Designing a nanobody against Ycf54

The site studied here, on Ycf54 from brown algae (Phaeophyceae), posed a problem of mixed chemistry. Its helices set leucine and valine among acidic, basic and amide side chains, next to strands bearing aromatic residues. A binder had to cover the oily patches without stranding polar groups away from water.

The target sequence: MKIKKSVTTTYYFILASDKFLLKDEPLEEVLRERVQHYQRVEKSIDFWLVQSPQFYTSDEFSYLRINLPNISECTAIISTEKSFITWLKLRFNNVAVGHFLAPTNEIPNPLGSY

The starting nanobody: DVQLVESGGGLVQPGGSLRLSCAASESIFRFGGMAWYRQGPGEQRELVAVIWSKGQTTYADSVKGRFTISRDNAKNMVYLLMSNLRPEDTAVYYCNRLASPPWGQGTQVTVSS

Folding the sequences together gives this model.
Amino acid sequence: MKIKKSVTTTYYFILASDKFLLKDEPLEEVLRERVQHYQRVEKSIDFWLVQSPQFYTSDEFSYLRINLPNISECTAIISTEKSFITWLKLRFNNVAVGHFLAPTNEIPNPLGSY
Amino acid sequence: DVQLVESGGGLVQPGGSLRLSCAASESIFRFGGMAWYRQGPGEQRELVAVIWSKGQTTYADSVKGRFTISRDNAKNMVYLLMSNLRPEDTAVYYCNRLASPPWGQGTQVTVSS
Repeated sequence: MKIKKSVTTTYYFILASDKFLLKDEPLEEVLRERVQHYQRVEKSIDFWLVQSPQFYTSDEFSYLRINLPNISECTAIISTEKSFITWLKLRFNNVAVGHFLAPTNEIPNPLGSY
Repeated sequence: DVQLVESGGGLVQPGGSLRLSCAASESIFRFGGMAWYRQGPGEQRELVAVIWSKGQTTYADSVKGRFTISRDNAKNMVYLLMSNLRPEDTAVYYCNRLASPPWGQGTQVTVSS
């Protein structure tokens, strides 16, 4: 039985406005330090910065859009490593946090952007 | 659409140099680090270098001192200057932001006598 075509994986995220994540907070510094750590331990990148993330338009996240109504001006950090996302939430605190399964009919591309 | 076009690869002798170029759409270029990756025959794609919006760079240990990543924000270009090339640098080289799909076609670099 082959499963390589439709393997569904849990993705974890933080999400906030572009202004908060990309201008007000030192996100790039945090990501730079994590990349440097991954290089030292020879670990493959398992996190991604996604502008205007497609998953955010899914109905399951309509509750988040109440607080962040400007969908086209949101940015997510997505990872398959839950602990990293948990740490980011603690560090930034004022971000939405969640997870989703993908690929699915509702979210066919976990890293898609508009 | 997100568009990434890698170029500048080719066949070069050991000790030679090449300069790779990456043309990226402005939407990719606007945020965060841009990176070069490479994938050798039968290997996983690995991170080679990152350049961040403020110009800071991070390099894999295997290329430090030999490769230089740079960016031209006005032209939405990222470059990888490769010097003192070795046979183990043979790979398809890709540019992207922090491993986000989609990937471009890449550009082949072959180091062989």

All structures and outcomes were computational predictions, untested by experiment. Numbering runs sequentially along each chain rather than by an antibody scheme. Each round mutated the best design so far, called the parent sequence.

The opening round made L98H in the binder's CDR3, and the variant was predicted to be the weaker binder. L98 had rested against target L31, whereas the variant could not be placed reliably. A polar imidazole probably suited that oily contact less well. The starting design remained the parent sequence.

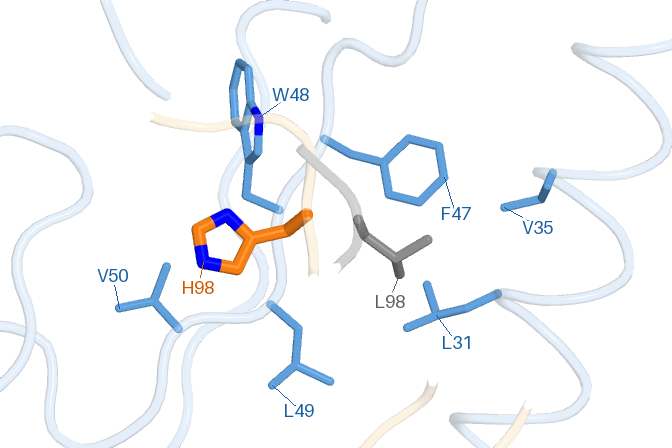
L98H overlaid on the earlier pose near target L31, V35 and F47, with the old side chain gray, the new one orange and target residues blue. Throughout, dashed lines are the polar contacts of just the one model drawn; a bond that most other predictions lack is treated as absent in the text.

With F31L in CDR1 and W52F in CDR2, the predicted hold on the target was looser. Binder F31 had touched target L22 and Q51, and W52 had spread across target E28, L31, R32 and V35. Both replacements offered less surface, but with no dependable pose, neither could be singled out. Both were dropped.

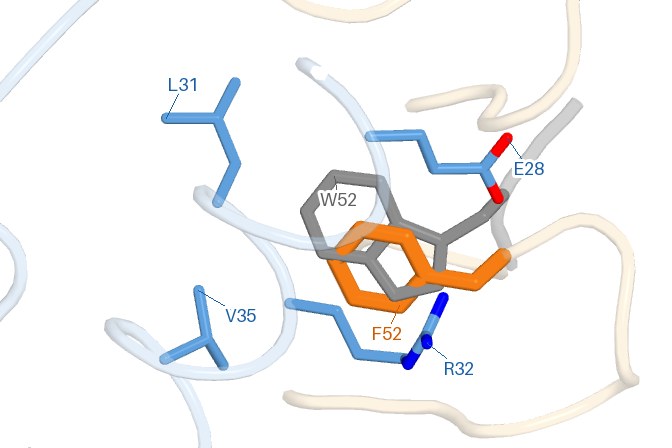
W52F beside target E28, L31, R32 and V35.

With R30Y in CDR1 and W52A, the binder was expected to bind worse. Binder R30 had made no lasting contact, while alanine removed the ring that covered the target helix. The placement became uncertain, the two effects could not be separated, and the parent sequence stood.

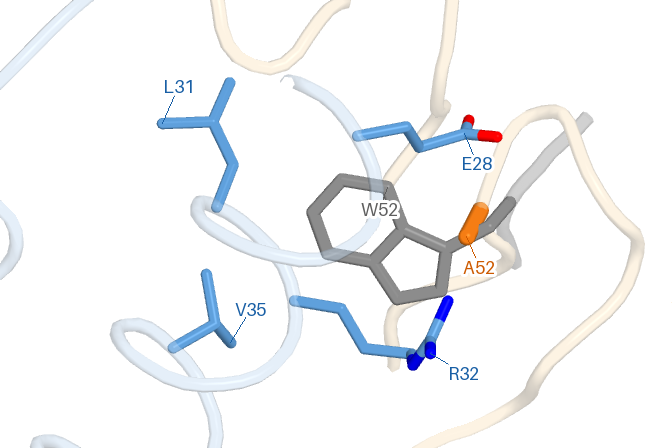
W52A overlaid on the earlier pose at target E28, L31, R32 and V35.

For W52N and T58N, both in CDR2, the computed verdict was improvement. Binder N52 only grazed target E28 and E29. N58 hydrogen-bonded to target Q36, which threonine had merely touched, and lay against R32. The nanobody shifted: its Q56 left target R32, while framework E46 reached target Q39 and framework L47 met V35 and Q36. Small amides may have allowed a better seating on this partly polar helix. The pair entered the parent sequence together.

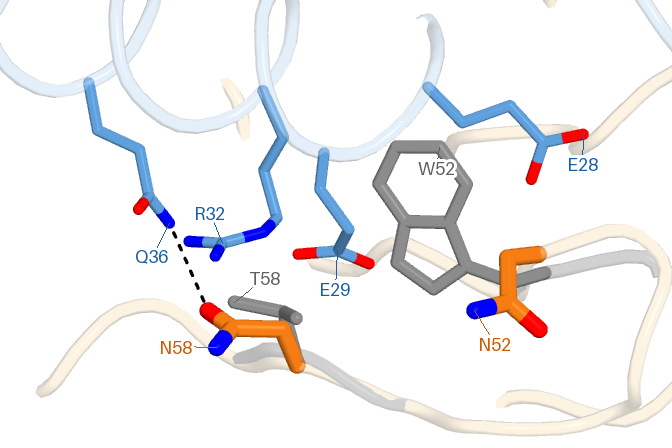
W52N and T58N near target E28, E29, R32 and Q36, with the old binder overlaid on the new pose.

After F31Y, predicted engagement of the target intensified. Binder F31 had by then been contacting target L22 and K23; tyrosine kept these and added D18 and K19. Its ring could still cover leucine, while its hydroxyl plausibly suited the charged surroundings. Y31 was carried forward.

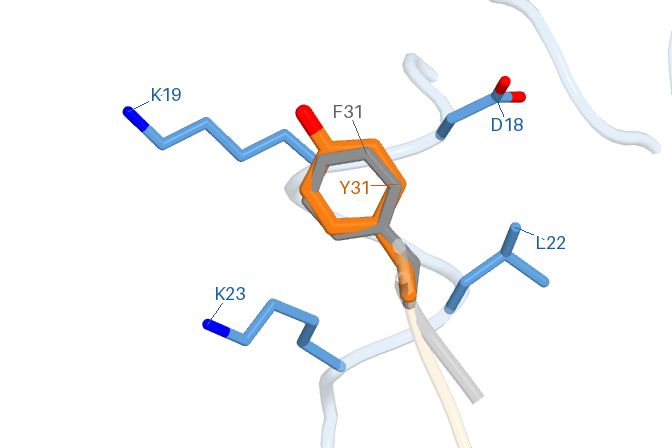
F31Y among target D18, K19, L22 and K23.

The S27D variant, altered in CDR1, was modelled as a much weaker binder. The backbone of binder S27 had hydrogen-bonded to target Q51, which aspartate only brushed. Binder K54 also lost its salt bridge to target E25, and binder R97 left target L22. Since even a backbone bond was lost, the new charge may have displaced the loop. S27 stayed.

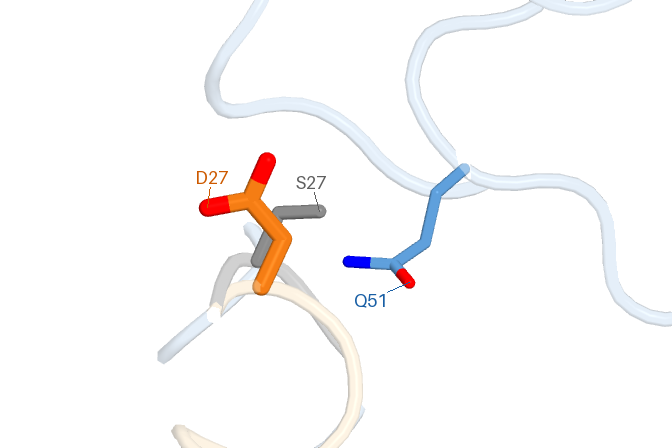
S27D beside target Q51.

Judged against the parent sequence, N52W had a far looser predicted hold. Tryptophan regained target E28, L31, R32 and V35, and the pose moved, bringing binder Q56 onto target R32 and L98 onto V35. However, binder Y31 lost target K19, and L47 lost V35 and Q36. The bulky ring apparently gained local contact at the expense of the overall fit, so N52 stayed.

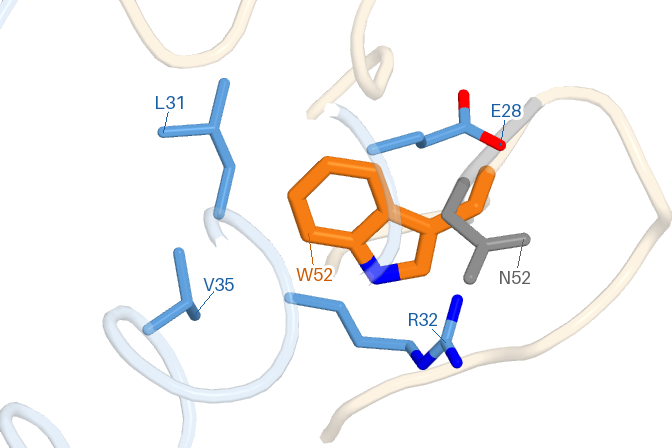
N52W at target E28, L31, R32 and V35, with the old binder overlaid on the new pose.

With N58I in place, the binder was expected to bind much worse. Binder N58 had leaned on target R32 and hydrogen-bonded to Q36, and the variant had no trustworthy pose. Isoleucine's side chain cannot form that bond, a plausible reason for the decline. N58 was retained.

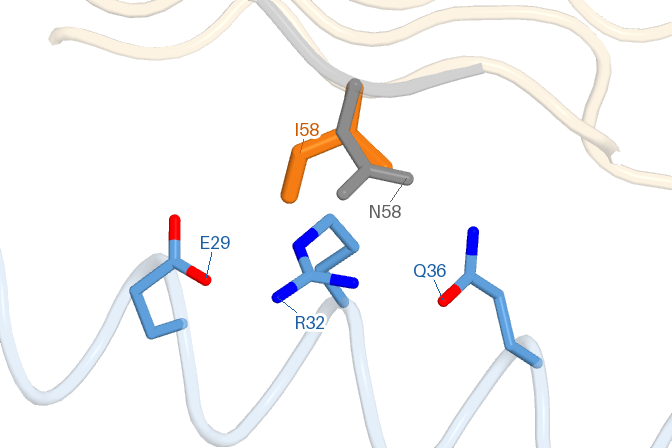
N58I overlaid on the earlier pose near target E29, R32 and Q36.

For Y31F with L98F, the computed verdict was severe impairment. One mutation removed the hydroxyl from the ring lying among target D18, K19, L22 and K23; the other enlarged the leucine against target L31 and R32. No reliable pose emerged. Reversing F31Y probably cost something, leaving the effect of L98F unknown. Neither was kept.

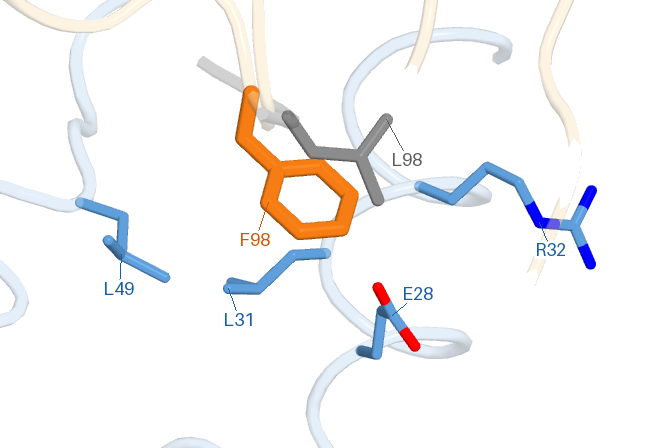
L98F near target E28, L31, R32 and L49.

After Y31R, predicted engagement waned sharply. The contacts of binder Y31 with target D18, K19, L22 and K23 gave way to an uncertain placement. Arginine might have paired with D18, but it removed the aromatic ring and brought positive charge toward the lysines, which could explain the loss. Y31 stayed.

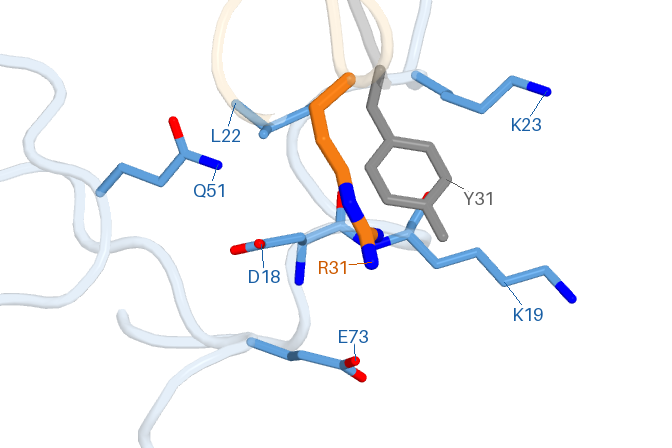
Y31R overlaid on the earlier pose near target D18, K19, L22 and K23.

The Y59S variant, altered in CDR2, was predicted to be far weaker and could not be positioned with confidence. Binder Y59 had only skimmed target Q36, so contacts did not explain the result. The tyrosine, which was retained, may have supported the nanobody's own structure.

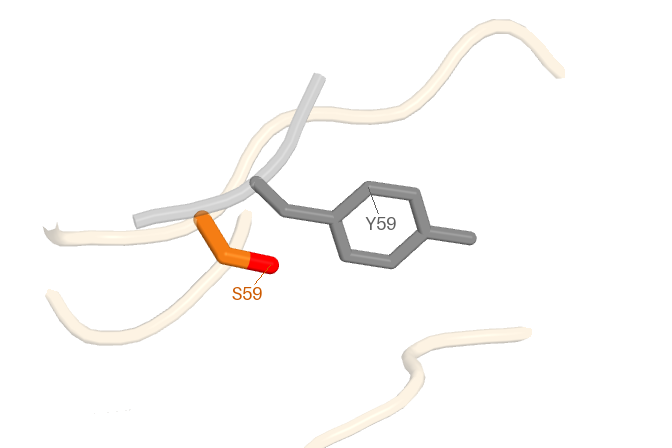
Y59S, with no target residue near enough to be drawn.

With G33A in CDR1, the predicted hold was firmer. Binder G33 had hardly reached target E28, whereas the backbone of A33 hydrogen-bonded to target E25. Binder S53 traded its bonds to E28 for bonds to E25 and the K23 backbone, N52 settled against E28, and K54 lost its packing on E25. Alanine restricts the backbone more than glycine and may have steadied this arrangement. It joined the parent sequence.

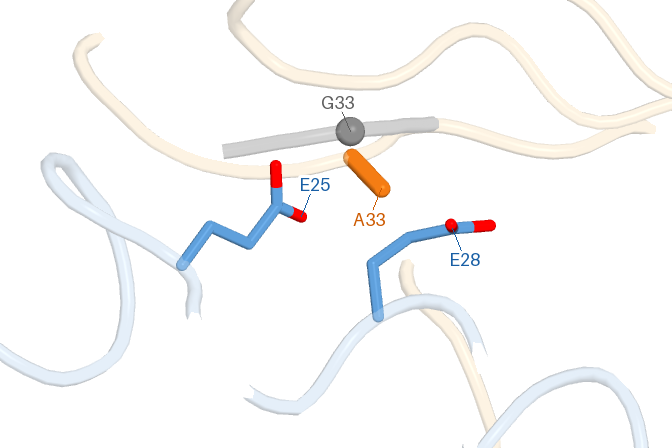
G33A beside target E25 and E28.

With R97T and A99W in CDR3, the binder was expected to bind far worse. Binder R97 had touched target L22 and hydrogen-bonded to Q51, while A99 had met target F47 and paired backbone to backbone with L49. The variant had no dependable pose. Threonine may have been too short, or tryptophan too bulky so near the strand. Both were discarded.

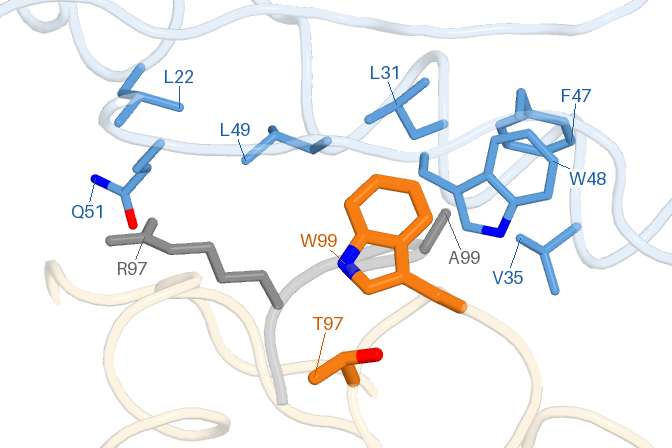
R97T and A99W near target L22, F47, W48, L49 and Q51.

For G32R in CDR1, the computed verdict was marked impairment. Binder G32 had shared a backbone hydrogen bond with target L22, and the variant's placement was uncertain. Such a close approach probably left little room for a long side chain. G32 stayed.

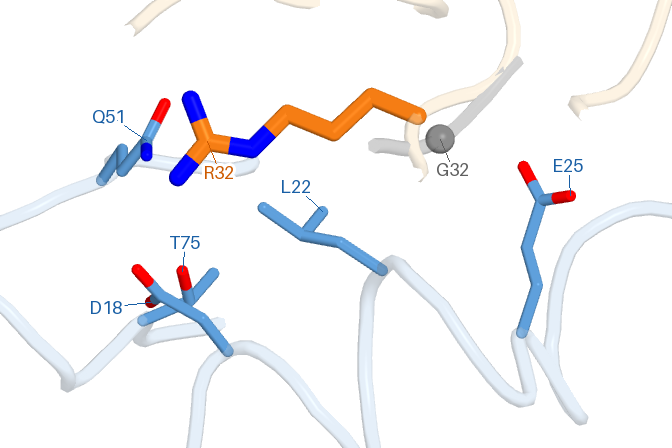
G32R overlaid on the earlier pose near target D18, L22 and E25.

When N52W was tried with A33 present, predicted engagement fell steeply. Asparagine had touched target E28; tryptophan also covered L31, R32 and V35. The pose shifted, and binder A33 and S53 bonded to E28, but the backbone bonds from binder S27, G32 and A33 to target Q51, L22 and E25, respectively, disappeared. Again the ring seemed to unseat other contacts, and N52 stayed.

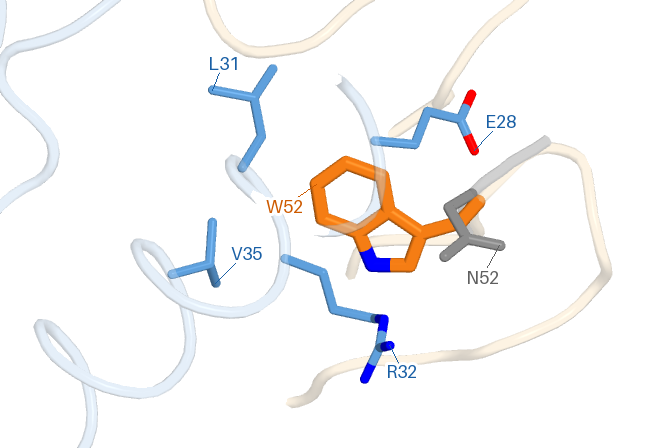
N52W against target E28, L31, R32 and V35, with the old binder overlaid on the new pose.

The variant with S53H in CDR2 and P101V in CDR3 was modelled as the stronger binder. Binder H53 lay against target K23, giving up serine's hydrogen bonds to K23 and E25, while V101 kept proline's contacts with target W48 and L111. Binder A33 and V50 now pressed on target E28, and A99 on L31. The G32 and A33 backbone bonds were lost, as was L47's contact with target Q36. Added packing may have outweighed these losses, though neither mutation could be credited alone. Both were kept.

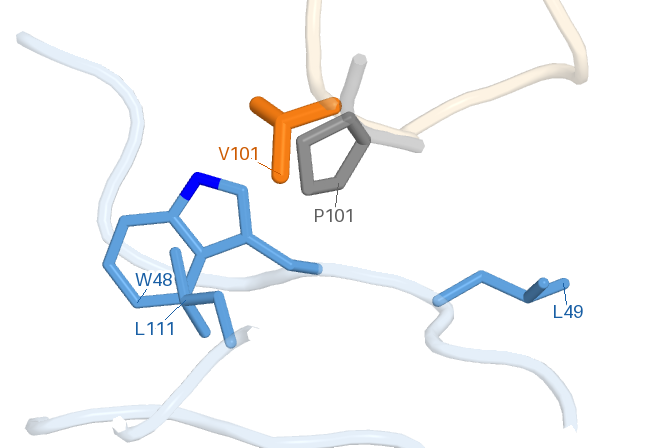
P101V near target W48, L49 and L111.

That design was the best overall. It carried F31Y, G33A, W52N, S53H, T58N and P101V, had a confidently modelled interface, and was predicted to bind far better than the start.

Its sequence: DVQLVESGGGLVQPGGSLRLSCAASESIFRYGAMAWYRQGPGEQRELVAVINHKGQTNYADSVKGRFTISRDNAKNMVYLLMSNLRPEDTAVYYCNRLASVPWGQGTQVTVSS

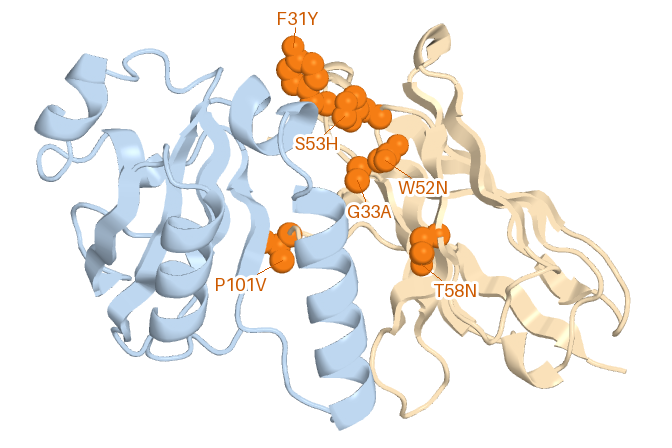
The final complex, with the target pale blue, the binder pale orange and side chains differing from the start as orange spheres.

Against this target, the predictions favored a binder spanning helices and strands. On the helices, they favored tyrosine at binder position 31 for target D18, K19, L22 and K23, glycine at 32, alanine at 33 against target E28, and asparagines at 52 and 58, the latter beside target R32. Hydrophobic binder L47, V50 and L98 together covered target E28, L31, R32 and V35. On the strands, binder R97 hydrogen-bonded to target Q51, while the small A99 and S100 bonded to the L49 backbone. H53 and V101 were supported only as a pair.

The predictions disfavored aspartate at binder position 27, arginine at 31 or 32, isoleucine at 58, serine at 59 and histidine at 98. Once N58 was present, they also disfavored tryptophan at 52, even though it touched more of the target than asparagine did.